Q: The target is an archaeal ferrous iron transporter FeoA-like domain-containing protein: MNDMDEKAVPLSSLFPGEKAKIVALGHGRGRQRHFRTMGLMEGKIVEIIAVQPARGPIVLNVEGTQIAIGMGMARHILIRKL

The starting antibody Fv, with heavy (HC) and light (LC) chains each numbered sequentially, is: VH: QVQLQESGPGLVKPSETLSLTCTVSGFLVSSYTWHWVRQAPGKGLEWLGVITSAGKTSYNTPFTSRLTISVDTSKNQFSLKLSSVTAADTAVYYCARLSSTYLLHWGQGTLVTVSS VL: EIVLTQSPDFQSVTPKEKVTITCRASQSVIEVLHWYQQKPDQSPKLLIKHADTLQSGIPSRFSGSGSGTDFTLTINSLEAEDAATYYCQQTVYPPLTFGQGTKLEIK

Structure prediction before any mutation:
Amino acid sequence: MNDMDEKAVPLSSLFPGEKAKIVALGHGRGRQRHFRTMGLMEGKIVEIIAVQPARGPIVLNVEGTQIAIGMGMARHILIRKL
Amino acid sequence: QVQLQESGPGLVKPSETLSLTCTVSGFLVSSYTWHWVRQAPGKGLEWLGVITSAGKTSYNTPFTSRLTISVDTSKNQFSLKLSSVTAADTAVYYCARLSSTYLLHWGQGTLVTVSS
Amino acid sequence: EIVLTQSPDFQSVTPKEKVTITCRASQSVIEVLHWYQQKPDQSPKLLIKHADTLQSGIPSRFSGSGSGTDFTLTINSLEAEDAATYYCQQTVYPPLTFGQGTKLEIK
Repeated sequence: MNDMDEKAVPLSSLFPGEKAKIVALGHGRGRQRHFRTMGLMEGKIVEIIAVQPARGPIVLNVEGTQIAIGMGMARHILIRKL
Repeated sequence: QVQLQESGPGLVKPSETLSLTCTVSGFLVSSYTWHWVRQAPGKGLEWLGVITSAGKTSYNTPFTSRLTISVDTSKNQFSLKLSSVTAADTAVYYCARLSSTYLLHWGQGTLVTVSS
Repeated sequence: EIVLTQSPDFQSVTPKEKVTITCRASQSVIEVLHWYQQKPDQSPKLLIKHADTLQSGIPSRFSGSGSGTDFTLTINSLEAEDAATYYCQQTVYPPLTFGQGTKLEIK
């Protein structure tokens, strides 16, 4: 049962095993282009696979492709939890 | 109506394992993300860790070697074990349900005292 | 780890006065900052979510504002039942952290 409060939140707030849909890639053409070259786009489903120790990178599955991004970059990607 | 209730021994000896259970009604434990938070007497709130609906756990850094969070779906419960306790682990322990990014439902809390 | 520093630590307040509590983050938490009320011997209760959104069932005298690193909880006309300790919390990324708390007492 989903809660009725579905505000978009940063990807960095997810815990391993949670799934979400990307809503926004933050601001700046350079940052957005970088995310898109990694396969991160609005509408795509992502899952957090692991968070490396000592604030290491977040490993995600983006519709079948695993990628790693830094926590600082993950803060700029807005998602809605599924 | 949602209710979370912590249970377990109120007194634990140093070096032993603190073990608590949160019994959940109104939600399936297997369908949500659950947290443990504690509060030492007269002090603030401290996040301990989480277990997600996928069964994955994440623990706050000081507790990574001592903390285990688990789920028992047949009893609709989730649990906390904290090994090698000291007096510094004396606290009120709360279980809580995550909604979005905030802790919406809280148990009433249970005091665990670590003393010889 | 993101450190949240609340101000003041303690405040004694006359009923019907406006109360302002601040929370400063050591780095940006965007708007992923929540406020909880904890009365003596009770569990925390969510008041404000995502900086400025009032939780269902919470009186309209409570409000929140801010983004980035500076956040404010306001009680527009304090009532006796508002005597409690108030905590801010960030959940922009783990570990989840709380401010040290602000205790309000009634004069």

A: All structures and binding outcomes here are computed predictions, not measurements.

Q: Is HC L98W with HC S100R bad news for binding?

A: Neither good nor bad, by prediction, so the parent sequence stays. In CDR-H3, tryptophan keeps leucine's contact with target F15 and adds a hydrogen bond to target E18. Arginine keeps the backbone bond to target K81 and reaches target E6. Losses elsewhere, including HC T33's bond to target E18, may cancel the gains.

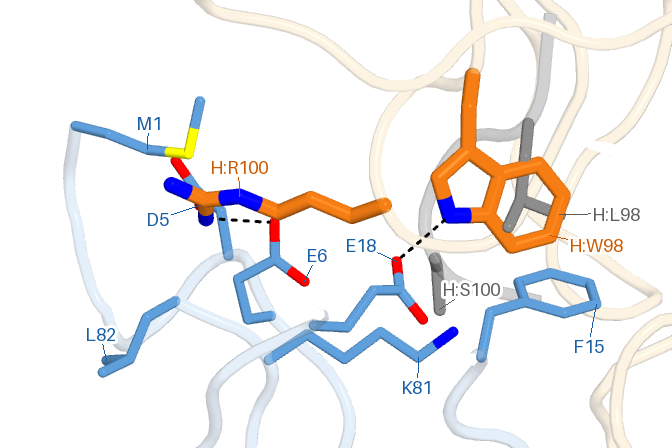
HC L98W and S100R near target E6, F15, E18 and K81, with old side chains gray, new ones orange and target residues blue. Here and below, any dashes link polar atoms that lie close in one sampled model; the discussion ignores those that don't recur across predictions.

Q: Does binding get worse or better with HC K56M plus LC V92K?

A: Far worse, most likely, and the prediction gives no reliable pose. In the parent sequence, HC K56 in CDR-H2 rests against target P16, and the backbone of LC V92 in CDR-L3 bonds to target S12 and S13. Either swap could be responsible.

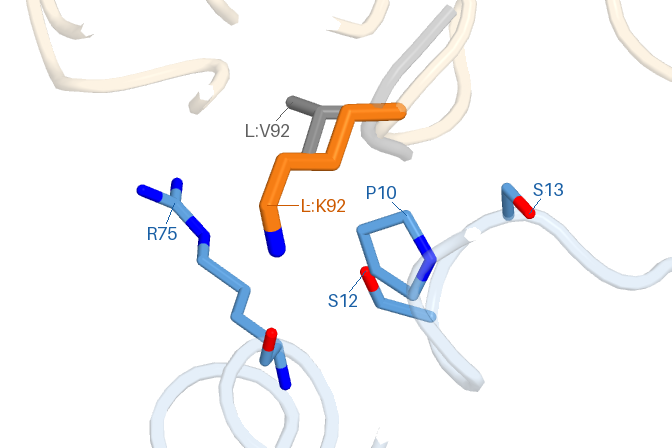
LC V92K overlaid on the parent pose, near target P10, S12, S13 and R75.

Q: Will LC L96F let the binder engage more strongly?

A: No, far less strongly in the prediction, which finds no convincing complex. This CDR-L3 leucine is one of several residues surrounding target F15, and a rigid ring probably crowds that pocket.

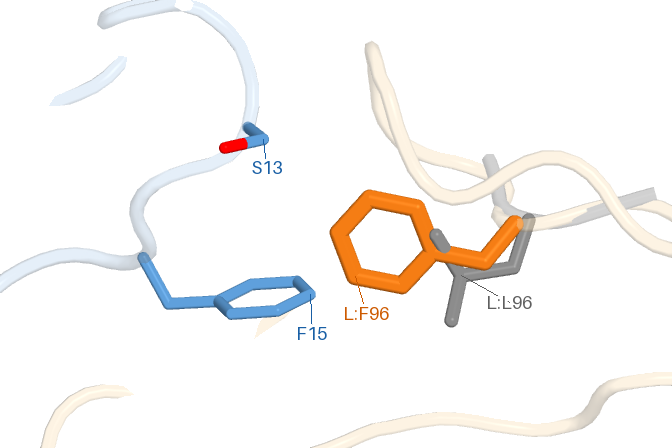
LC L96F overlaid on the parent pose, near target S13 and F15.

Q: I only have budget for variants that improve binding. Does HC V50F qualify?

A: It doesn't; predicted binding drops sharply, and the docking becomes uncertain. This CDR-H2 valine also touches target F15, so the pocket's heavy-chain wall may likewise lack room for a ring.

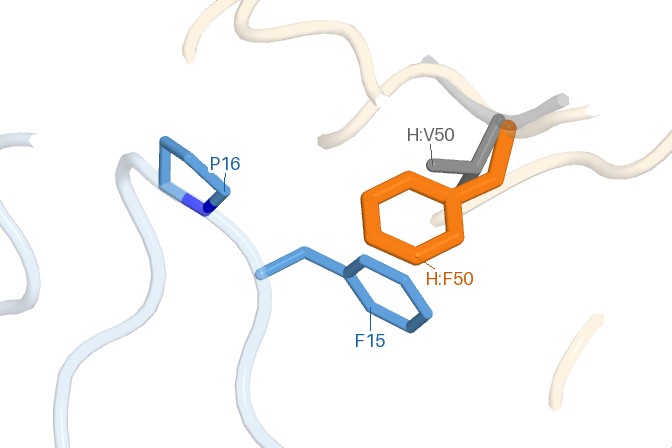
HC V50F overlaid on the parent pose, near target F15 and P16.

Q: Could HC T101S boost binding?

A: No, it is predicted to reduce binding greatly, leaving no dependable pose. The CDR-H3 threonine sits against target V9. Serine keeps the hydroxyl but lacks the methyl, suggesting that this small nonpolar contact matters.

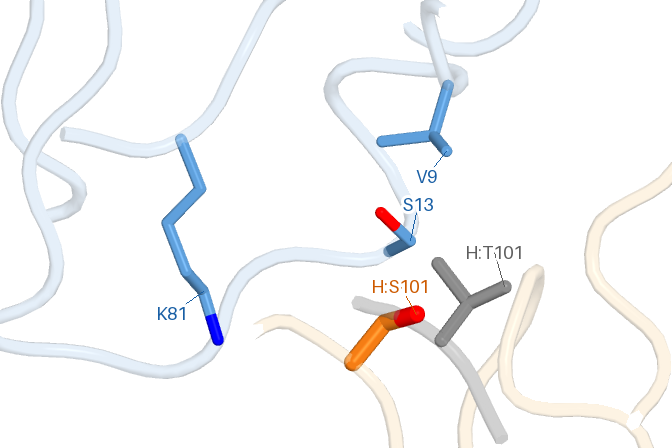
HC T101S beside target V9, S13 and K81.

Q: Describe the change in predicted affinity from HC S100N.

A: Predicted affinity rises, and this becomes the parent sequence. Serine offers only a backbone bond to target K81. Asparagine keeps it, lies against target D5 and hydrogen-bonds to the backbone of target D5 and K7. Its longer amide side chain apparently reaches a loop that serine cannot.

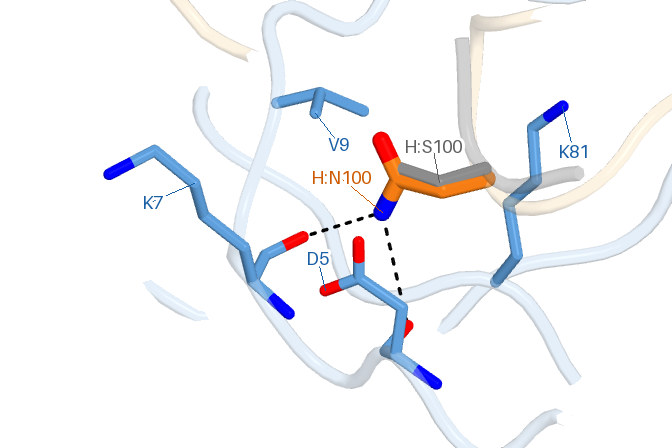
HC S100N among target D5, K7, V9 and K81.

Q: Is HC S58Y bad news for binding?

A: Yes, it's predicted to be bad news. The CDR-H2 serine only grazes target F15 and P16, while tyrosine presses against both and reaches target V51. The added contacts don't explain the decline.

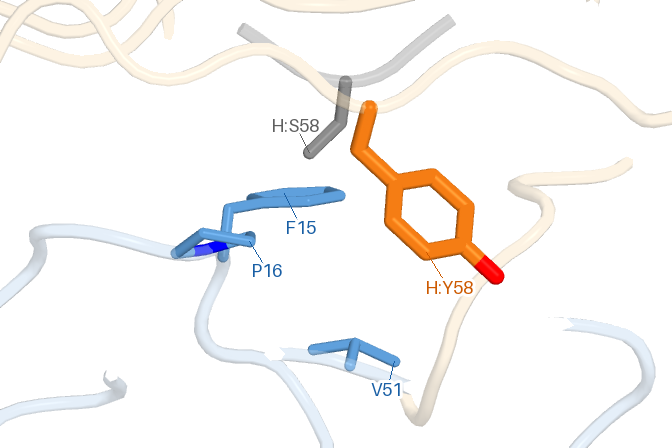
HC S58Y beside target F15, P16 and V51.

Q: Is binding worse or better with HC N100L and LC V92I?

A: Most likely neither, as modelled, so neither swap is kept. Leucine cannot make asparagine's side-chain hydrogen bonds and leans on target V9 and K81 instead, while isoleucine adds contact with target R75. A salt bridge forms between LC E31 and target K7, but one between HC R97 and target D3 goes. The round looks like an even trade.

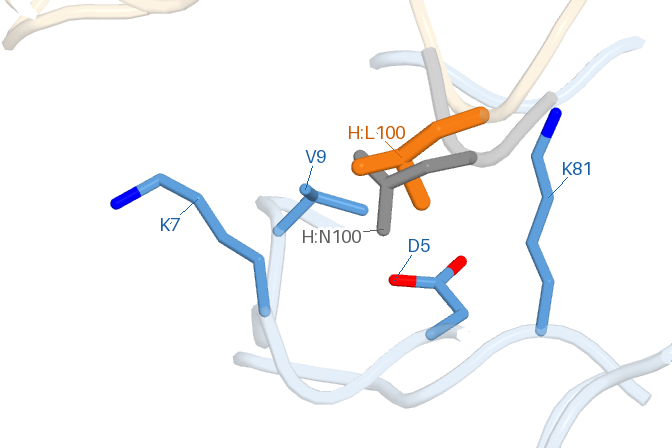
HC N100L among target D5, K7, V9 and K81.

Q: Will HC L98M let the binder engage more strongly?

A: Yes, far more strongly by prediction, and it joins the parent sequence. Both side chains touch target F15, so the contacts alone don't explain the gain. Flexible, unbranched methionine may fit the ring more closely.

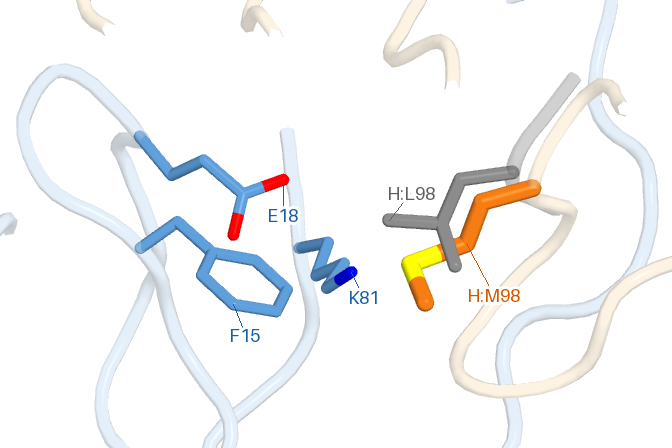
HC L98M beside target F15, E18 and K81.

Q: Does LC I30Y qualify for my budget?

A: It doesn't; expected binding falls steeply. Either residue at this CDR-L1 position touches target P10 and R75. With tyrosine, however, LC V92 loses its backbone bonds to target S12 and S13, and LC S28 its bond to target R75. The larger ring may push these loops apart, outweighing a new salt bridge between LC D52 and target K7.

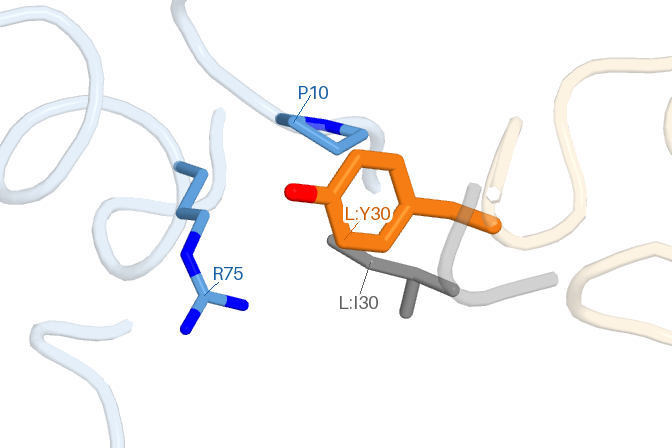
LC I30Y beside target P10 and R75.

Q: Could HC T101F with LC P94K boost binding?

A: No, the pair is expected to weaken binding severely, and no credible complex emerges. Phenylalanine adds bulk where threonine meets target V9, and lysine brings charge where the CDR-L3 proline meets target F15. Either could be harmful, and this round cannot separate them.

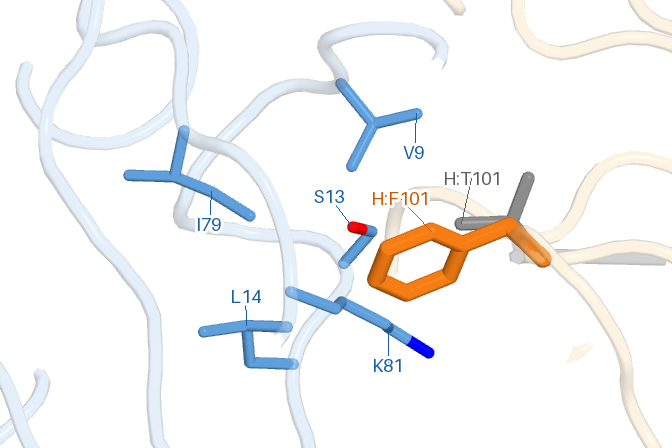
HC T101F overlaid on the parent pose, near target V9, L14, I79 and K81.

Q: How does predicted affinity change with HC Y102R and LC Y93W?

A: Predicted affinity falls a long way, with no trustworthy pose. HC Y102 in CDR-H3 touches and hydrogen-bonds to target D5, while LC Y93 in CDR-L3 lies against target S12, M71 and R75. Arginine could in principle pair with aspartate, but either new shape may fit poorly.

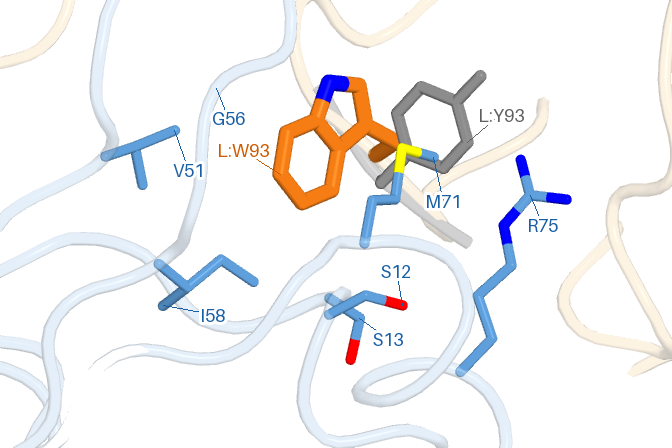
LC Y93W near target S12, M71 and R75.

Q: Is HC T33V with HC N100D bad news?

A: Yes, very bad news in the prediction, which cannot place the binder reliably. Valine lacks the hydroxyl that lets the CDR-H1 threonine bond to target E18. Aspartate puts negative charge near target D3 and D5. Both are plausible causes.

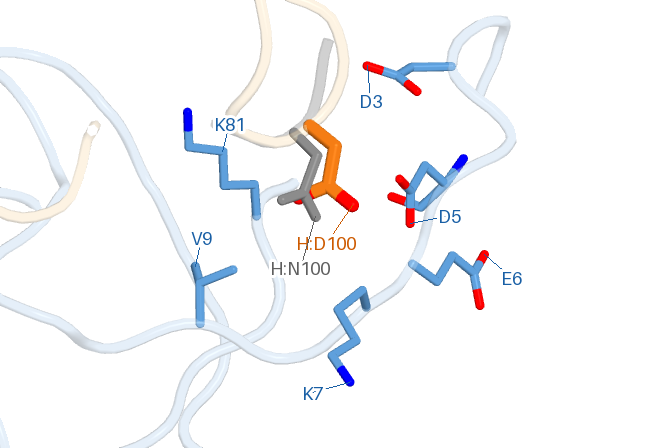
HC N100D overlaid on the parent pose, near target D3, D5, E6 and K7.

Q: Does binding get worse or better with LC T91A and LC Y93T?

A: Better, going by the prediction, and both CDR-L3 swaps enter the parent sequence. LC position 91 only brushes target S13 either way. LC T93 keeps contact with target M71 but gives up target S12 and R75. Target D5 trades a salt bridge with LC K49 for a hydrogen bond with LC H50. Smaller side chains may let the loop settle better, though neither swap can be credited alone.

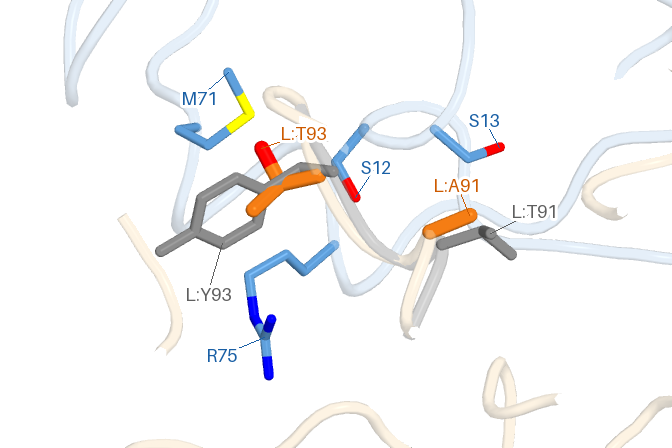
LC T91A and Y93T near target S12, S13, M71 and R75.

Q: Will HC Y102A make the binder engage more strongly?

A: No, less strongly, as modelled. Alanine loses tyrosine's packing and hydrogen bond with target D5. HC N100 also lets go of target D5 and K81 and touches target E6, so the tyrosine may help position CDR-H3.

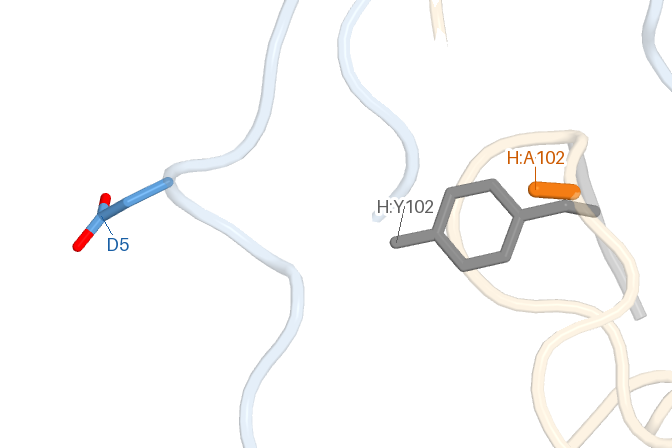
HC Y102A beside target D5.

Q: Does HC L104I earn a place in my budget?

A: It doesn't; predicted binding is flat, so leucine stays. Isoleucine loses this CDR-H3 position's contact with target D3, which suggests that the contact contributes little.

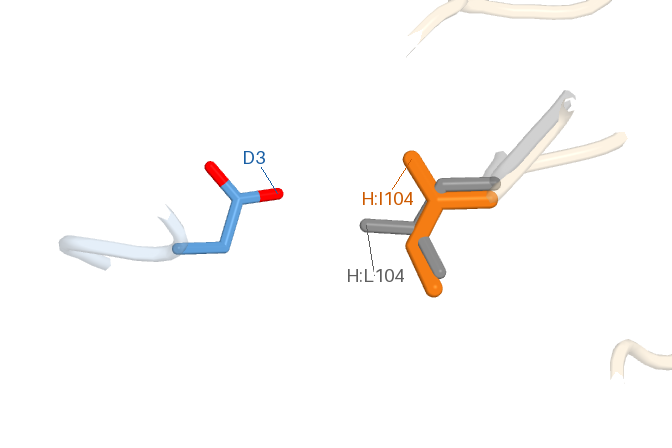
HC L104I beside target D3.

Q: Which design is best overall?

A: The one carrying HC L98M, HC S100N, LC T91A and LC Y93T. It has a confidently modelled interface and is predicted to bind far better than the start: VH: QVQLQESGPGLVKPSETLSLTCTVSGFLVSSYTWHWVRQAPGKGLEWLGVITSAGKTSYNTPFTSRLTISVDTSKNQFSLKLSSVTAADTAVYYCARMSNTYLLHWGQGTLVTVSS VL: EIVLTQSPDFQSVTPKEKVTITCRASQSVIEVLHWYQQKPDQSPKLLIKHADTLQSGIPSRFSGSGSGTDFTLTINSLEAEDAATYYCQQAVTPPLTFGQGTKLEIK

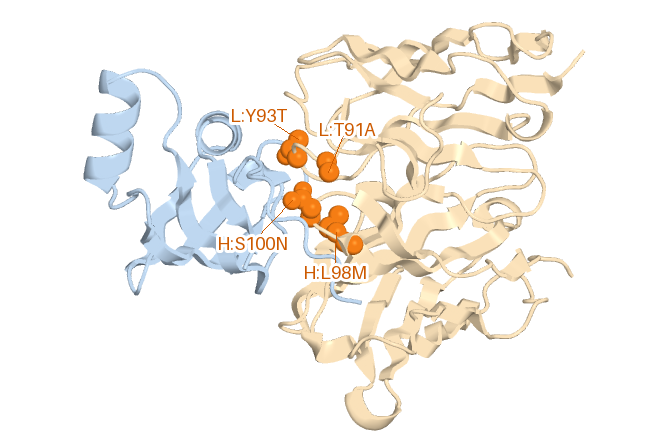
The whole final complex, with the target pale blue, the binder pale orange and side chains that differ from the start as orange spheres.

Q: What does this target want from a binder?

A: The predictions favor a snug, largely nonpolar pocket around target F15, built from HC H35, W47, V50 and M98 and LC P94 and L96. Methionine is the preferred residue tried at HC 98, while new aromatic rings at HC 50, HC 58 or LC 96 are best avoided.

Along the target's acidic N-terminal loop, they favor neutral hydrogen-bonding side chains, asparagine at HC 100 and tyrosine at HC 102, with threonine at HC 101 against target V9. Trimming HC 101 or 102 costs predicted binding. The best design also pairs HC R97 with target D3 and HC T33 with target E18.

On the light chain, they favor keeping the backbone bonds to target S12, S13 and R75, with isoleucine rather than tyrosine at LC 30 and, as a pair, alanine at LC 91 and threonine at LC 93. Aspartate at HC 100, arginine at HC 102 and lysine at LC 92 or 94 look risky, though each appears only alongside another swap.